The target is a jacalin-type lectin domain-containing protein from Aspergillus.

Target sequence: MSKESNTWEPIGNTIVNYAINKTSEPVIGFLLRNDDNCVTKVTAYVGRYEPTGVDILYGIELTYKDGKRSIRVGTRGESSKSLSLGHGEKISHMVIRATDRVDGLEVKTNRDQHSTVGGSGGEHHEQNTGNGLLLGFHGTYKYGQLWSMGGIFQRSSEDISEDDV

Starting binder sequence: MFKILPYSVTIEIKVKTKENVDKFMDAVEEFINKNTDAILFSQGRYWLSDDGSYYEVYEYIRFREKIPSEVLKDINDLIEELKKLE

All structures and binding outcomes here are computed predictions, with no experiments behind them.

The first mutant makes the swaps L40I, F41H and R45W in the binder's third strand. L40 forms a backbone hydrogen bond with target G29, F41 rests against target G29, F30 and L31, and R45 lies on target I71. The swaps are predicted to render the binder less potent than the starting design. I40 and H41 now touch target I28 instead, W45 stays on I71, and the salt bridges from binder D22 to target R72 and binder D37 to target K142 disappear. A disturbed strand pairing may be responsible, though no single swap can be blamed.

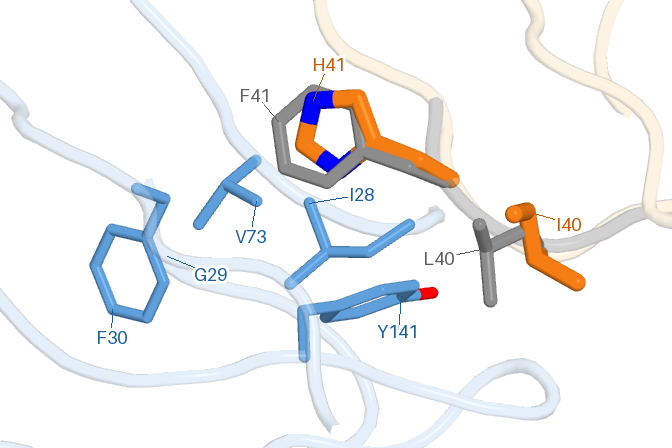
F41H and L40I near target I28, G29 and F30, with the old binder laid onto the new pose, old side chains gray, new ones orange and target residues blue. The close-ups each come from a single predicted structure, whose polar contacts are dashed; only those that persist from model to model count as bonds in the text.

Next come Q43M, R45Y and R64N. Strand residue Q43 hydrogen-bonds to the backbone of target L31, loop residue R64 does so to target V27, and R45 touches target I71. By the predictions, the combination is a non-event for binding, so the starting design stays. The binder shifts position: M43 and Y45 both meet I71, N64 has no lasting partner, and binder D22 loses its salt bridges. Nonpolar contact may be offsetting the lost polar bonds.

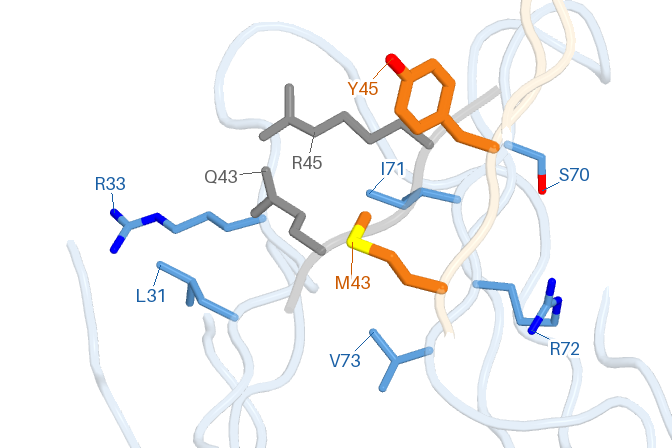
R45Y and Q43M with target L31, R33, I71 and R72.

Another mutant combines D26E, L48Y and D50E. D26, in the first helix, forms a salt bridge with target R76, while strand residue L48 pairs its backbone with target K68 and loop residue D50 grazes that lysine. Following these swaps, the target is expected to be bound far worse than by the best design so far. The binder can no longer be placed reliably. Charges are preserved, so the longer or bulkier side chains may be the problem.

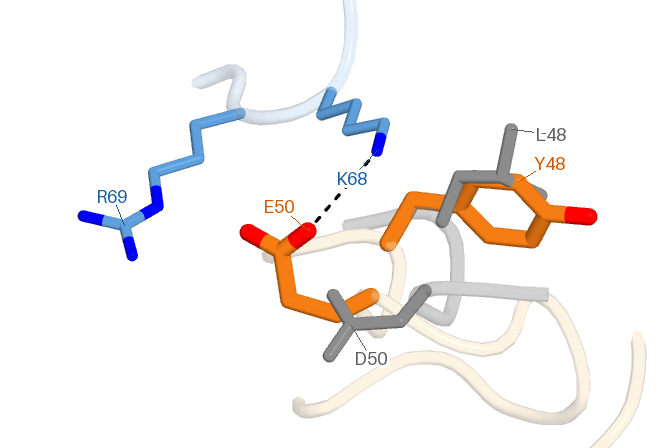
L48Y and D50E beside target K68 and R69.

R45F alone replaces the strand arginine lying on target I71. This variant shows poorer predicted binding. F45 touches both I71 and target R69, while binder E29 loses contact with target G74. The ring's added contact apparently does not make up for the arginine, for reasons the contacts leave unclear.

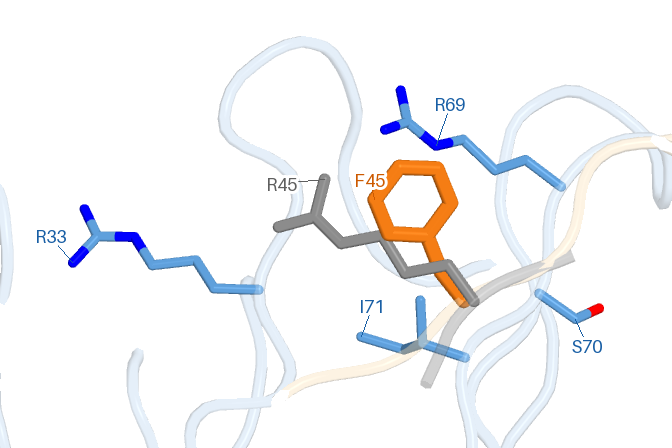
R45F among target R33, R69, S70 and I71.

D26W, D37E and G44W are tried together. Helix residues D26 and D37 form salt bridges with target R76 and K142 respectively, and strand residue G44 pairs with the backbone of target R72. In the model, these swaps render the binder far less potent than the best design so far. No dependable binding arrangement emerges. Removing an acid and putting tryptophan where glycine sits close to the target are both plausible causes.

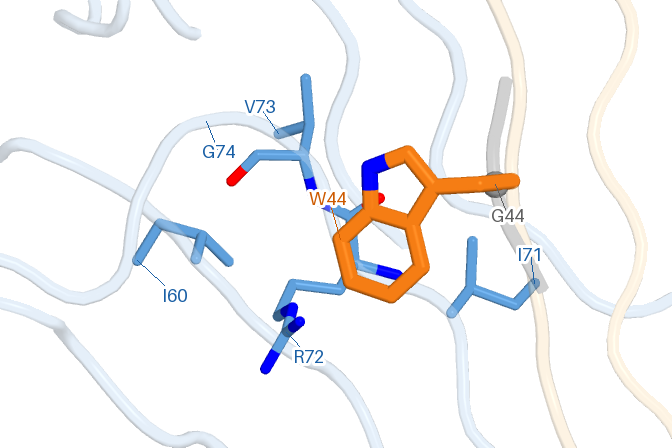
G44W near target I60, I71, R72 and V73, with the variant laid onto the earlier design's pose.

D26R reverses the charge of the helix residue paired with target R76. The predictions make this a large loss for binding. The binder's placement becomes uncertain, probably because a positive side chain now faces target R72 and R76.

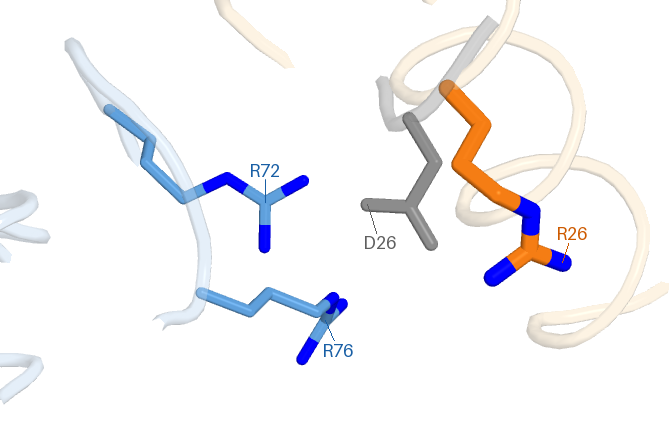
D26R facing target R72 and R76.

The next mutant carries N33H, W47Q and D50R. Helix residue N33 touches target Y143 and hydrogen-bonds to the backbone of target G144, strand residue W47 lies against target R69, and D50 brushes target K68. After these swaps, the target is predicted to be bound far worse than by the best design so far. H33 keeps Y143 but loses the G144 bond, and binder D22 lets go of target R72. Q47 and the backbone of R50 gain hydrogen bonds to R69 and K68 respectively. These may be poor compensation for the tryptophan's broad face, or for extra positive charge near a basic surface.

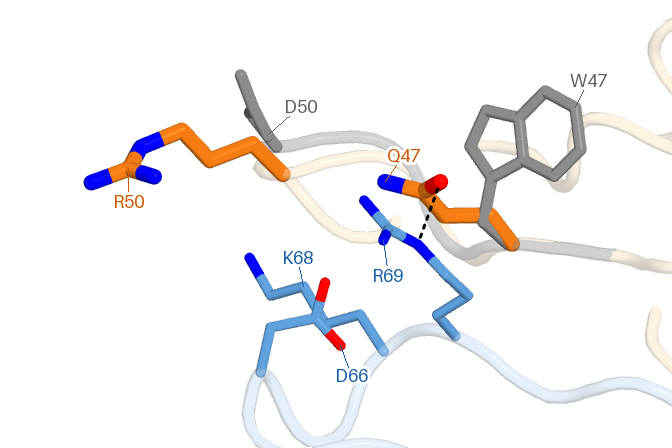
W47Q and D50R near target D66, K68 and R69.

D22H replaces a helix aspartate that forms salt bridges with target R72 and R76. The variant shows poorer computed binding. H22 still leans on R76, but the salt bridges are gone and binder T36 slips off target Y143. A largely neutral histidine presumably cannot match the acid's attraction to arginine.

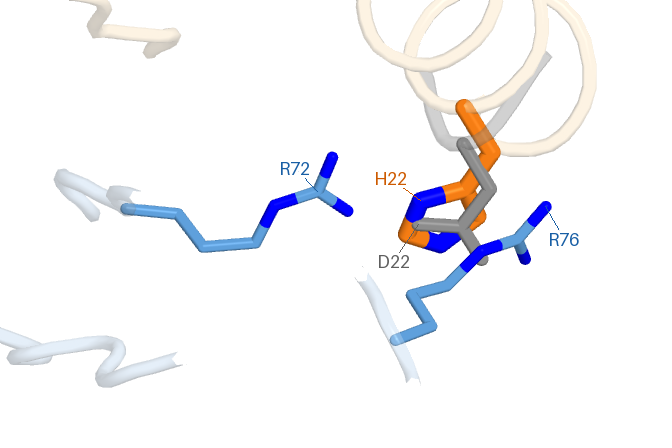
D22H beside target R72 and R76.

F41L changes the strand residue covering target G29, F30 and L31. The swap is predicted to render the binder far less potent than the best design so far. The model finds no trustworthy fit. Leucine is also hydrophobic, so the site seems to need the broad, flat ring of phenylalanine, which suits the backbone left exposed by a glycine.

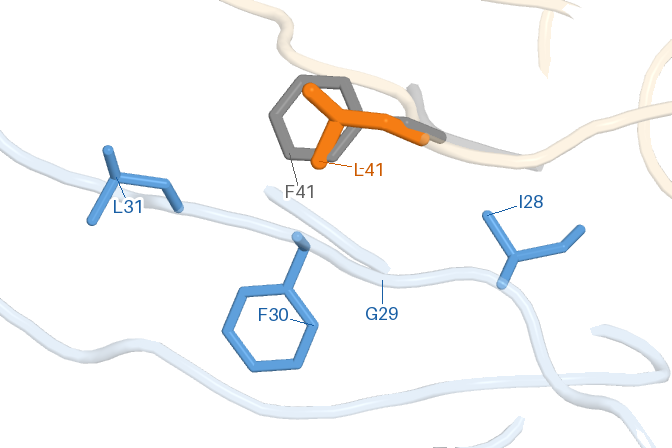
F41L with target I28, G29, F30 and L31.

D26H puts histidine in place of the helix aspartate that pairs with target R76. As modelled, it is a large loss for binding. The binder again has no reliable placement, suggesting that losing the acid is damaging even without a full charge reversal.

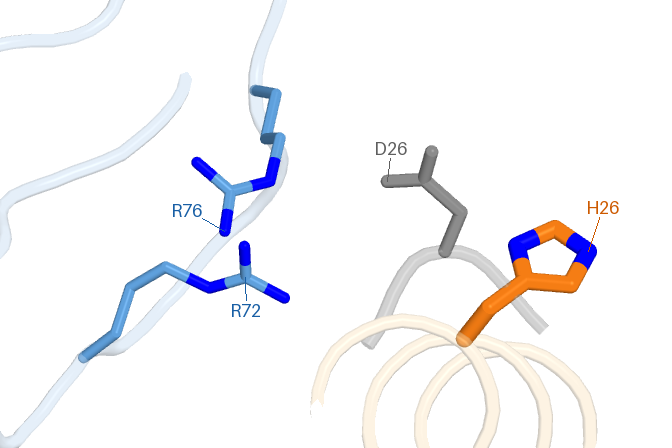
D26H near target R72 and R76.

V21G removes a helix side chain that only skims target R72. Following this swap, the target is expected to be bound far worse than by the best design so far. G21 makes no persistent contact, binder D22 loses its salt bridge to R72, and binder E29 leaves target G74. Glycine may loosen the helix that positions these residues.

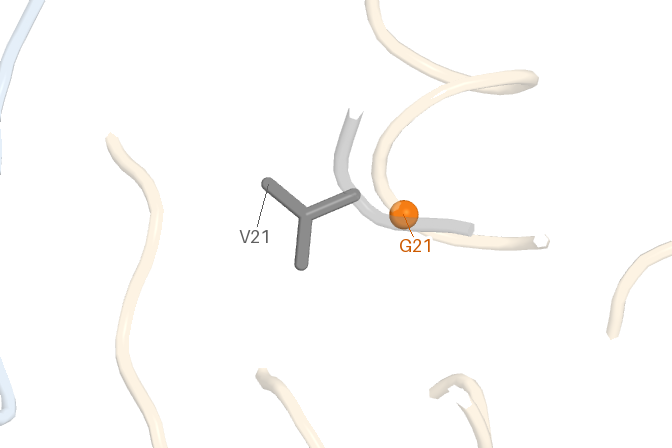
V21G, with no target residue close enough to be drawn.

E59H alters a residue in the binder's fourth strand that has no regular contact with the target. The variant shows far better predicted binding and becomes the best design so far, so later mutants carry H59. The histidine has no regular contact either. However, binder E29 gains a hydrogen bond to target Y141, and both E29 and binder S42 settle against that tyrosine as binder I32 leaves it. The effect seems indirect, and the contacts do not reveal its origin.

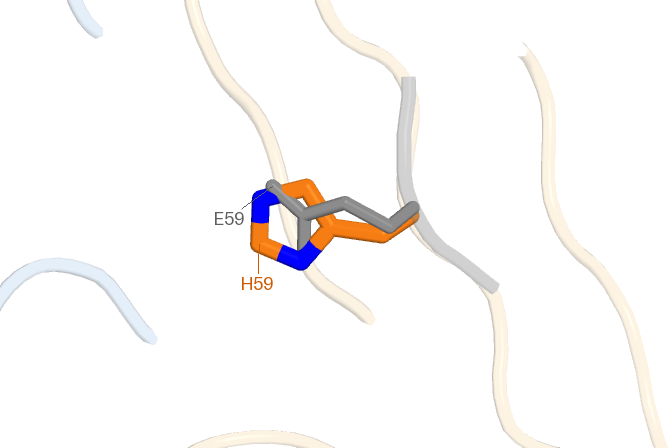
E59H, with no target residue near enough to appear.

E29G, F41M and Y46W are then combined. Helix residue E29 touches target G74, T75 and Y141, and F41 covers target G29 to L31. Strand residue Y46 hydrogen-bonds to target E61 and S70. The swaps are predicted to render the binder far less potent than the best design so far. No credible placement is found. Each is suspect, since the mutant gains a helix glycine and loses both the F41 ring and the Y46 hydroxyl.

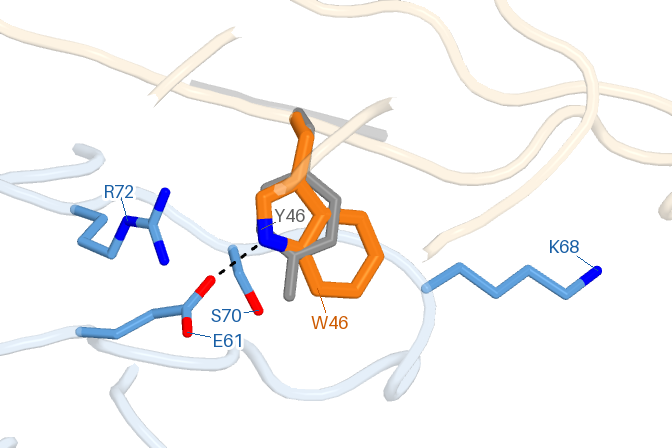
Y46W among target E61, K68, S70 and R72.

Another mutant makes K18Q, F41N and R64L. Helix residue K18 sits near the similarly charged target R72, F41 covers target G29 to L31, and R64 touches target P26 and bonds to the backbone of V27. Computationally, the set is a large loss for binding. Q18 only grazes R72, N41 retains just G29, and L64 finds no stable partner. Any relief of repulsion is apparently outweighed. The shrunken contact at position 41 fits the F41L result, though the swaps are not separated.

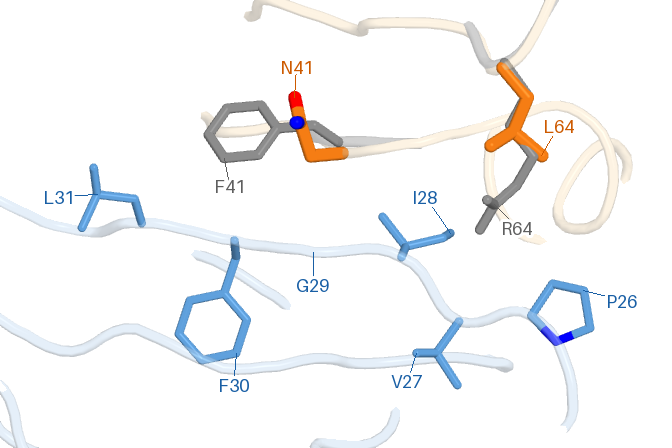
F41N and R64L along target P26 to L31.

R45F is tried again, now alongside H59, where R45 touches target I71 and hydrogen-bonds to the backbone of target R33. With this swap, the target is predicted to be bound worse than by the best design so far. F45 keeps I71 but cannot make the hydrogen bond, and binder D50 loses its backbone bond to target K68. Arginine's polar tip may help, although it cannot be the whole story: the earlier R45F lost no such bond, and R45Y was tolerated in combination.

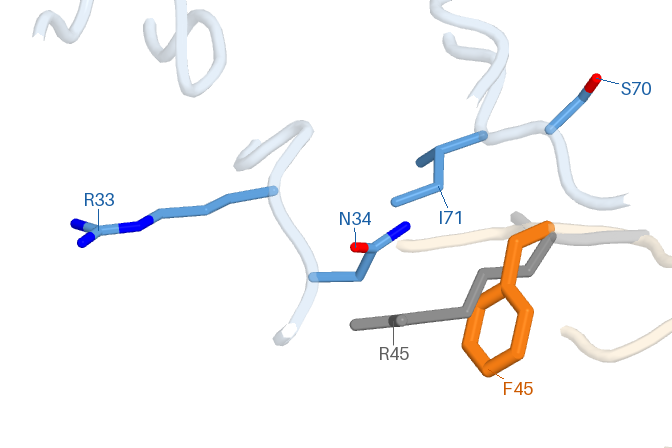
R45F near target R33, N34, S70 and I71.

The next swaps are E29M, E30D and S42M. In the helix, E29 touches target G74 and T75 and hydrogen-bonds to Y141, while E30 has no lasting contact. Strand residue S42 bonds to Y141 and to the backbone of target G29. The variant shows better predicted binding and becomes the best design so far, carrying all three swaps forward. M29 lies against G74 and Y141, and D30 stays clear of the target. M42 nestles among target I28, F30 and Y141, with backbone bonds to both G29 and L31. Binder M25 gains contact with target I71, while binder D22 releases target R72. Filling a hydrophobic patch and extending the strand pairing probably outweigh the lost polar bonds, but no swap is tested alone.

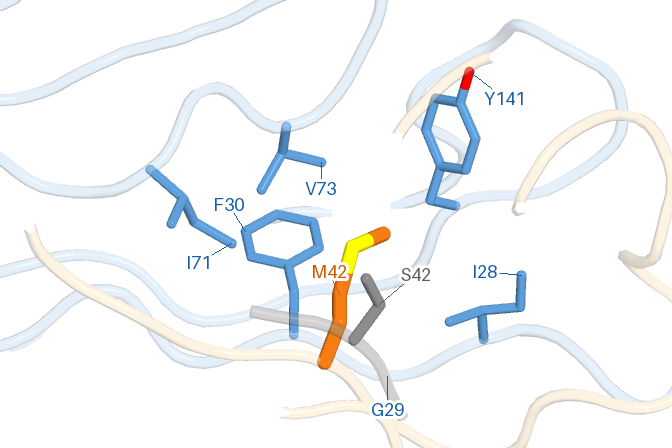
S42M surrounded by target I28, F30, V73 and Y141.

T36A shortens a helix residue touching target I28, K142 and Y143. The swap is expected to render the binder far less potent than the best design so far. A36 reaches only K142, and binder D37 trades its hydrogen bond to Y143 for a salt bridge to K142. Threonine's branched side chain probably fills a space that alanine leaves open.

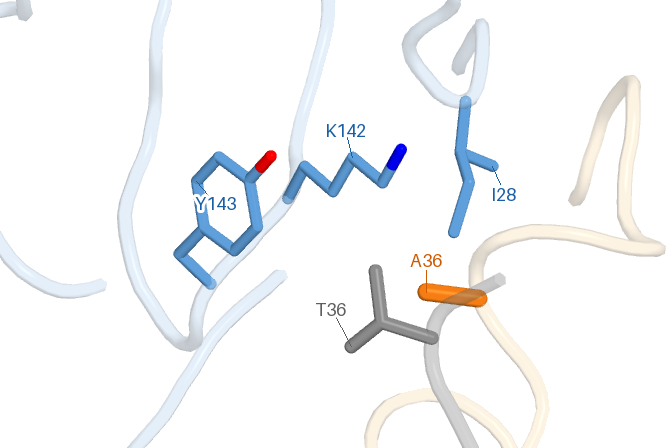
T36A with target I28, K142 and Y143.

D26F replaces the helix aspartate that now forms salt bridges with both target R72 and R76. By prediction, it is a large loss for binding. The complex can no longer be modelled with confidence. As with histidine, a ring appears to be no substitute for a short acidic side chain.

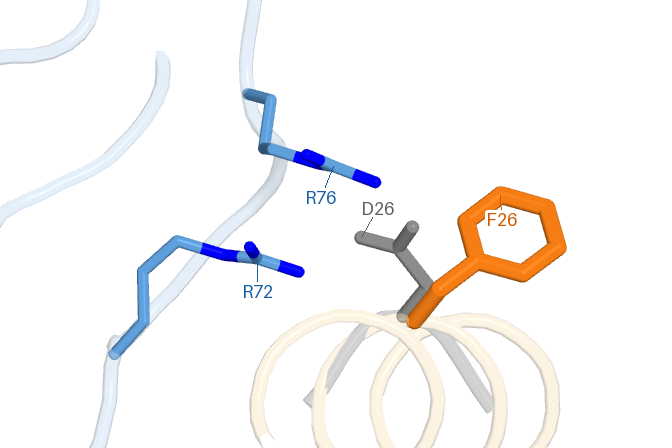
D26F near target R72 and R76, with the variant laid onto the earlier design's pose.

The best design overall carries E29M, E30D, S42M and E59H. It is predicted to bind far better than the starting design, with a confidently modelled interface.

Final binder sequence: MFKILPYSVTIEIKVKTKENVDKFMDAVMDFINKNTDAILFMQGRYWLSDDGSYYEVYHYIRFREKIPSEVLKDINDLIEELKKLE

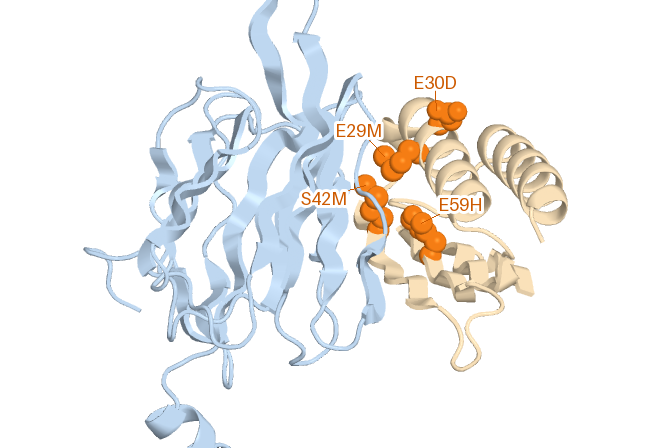
The whole final complex, with the target pale blue, the binder pale orange and side chains that differ from the start as orange spheres.

The predictions favor a binder strand that pairs with the target's backbone at G29 to L31 and R69 to I71, with a helix alongside. On the strand, they favor phenylalanine at 41 and arginine over phenylalanine at 45. Methionines at 29 and 42 suit the patch around target Y141, though their support comes from a combined mutant. On the helix, they favor aspartate at 22 and especially 26, facing the target's arginines, and threonine at 36 between target I28, K142 and Y143. Histidine is preferred to glutamate at 59, and in the final design it touches target I71. G44, Y46 and W47 also line the interface and are reasonable to keep, although they were changed only in combination. The swaps to avoid are those that remove the acids at 22 or 26, shrink the side chains at 36 or 41, or put glycine in the helix.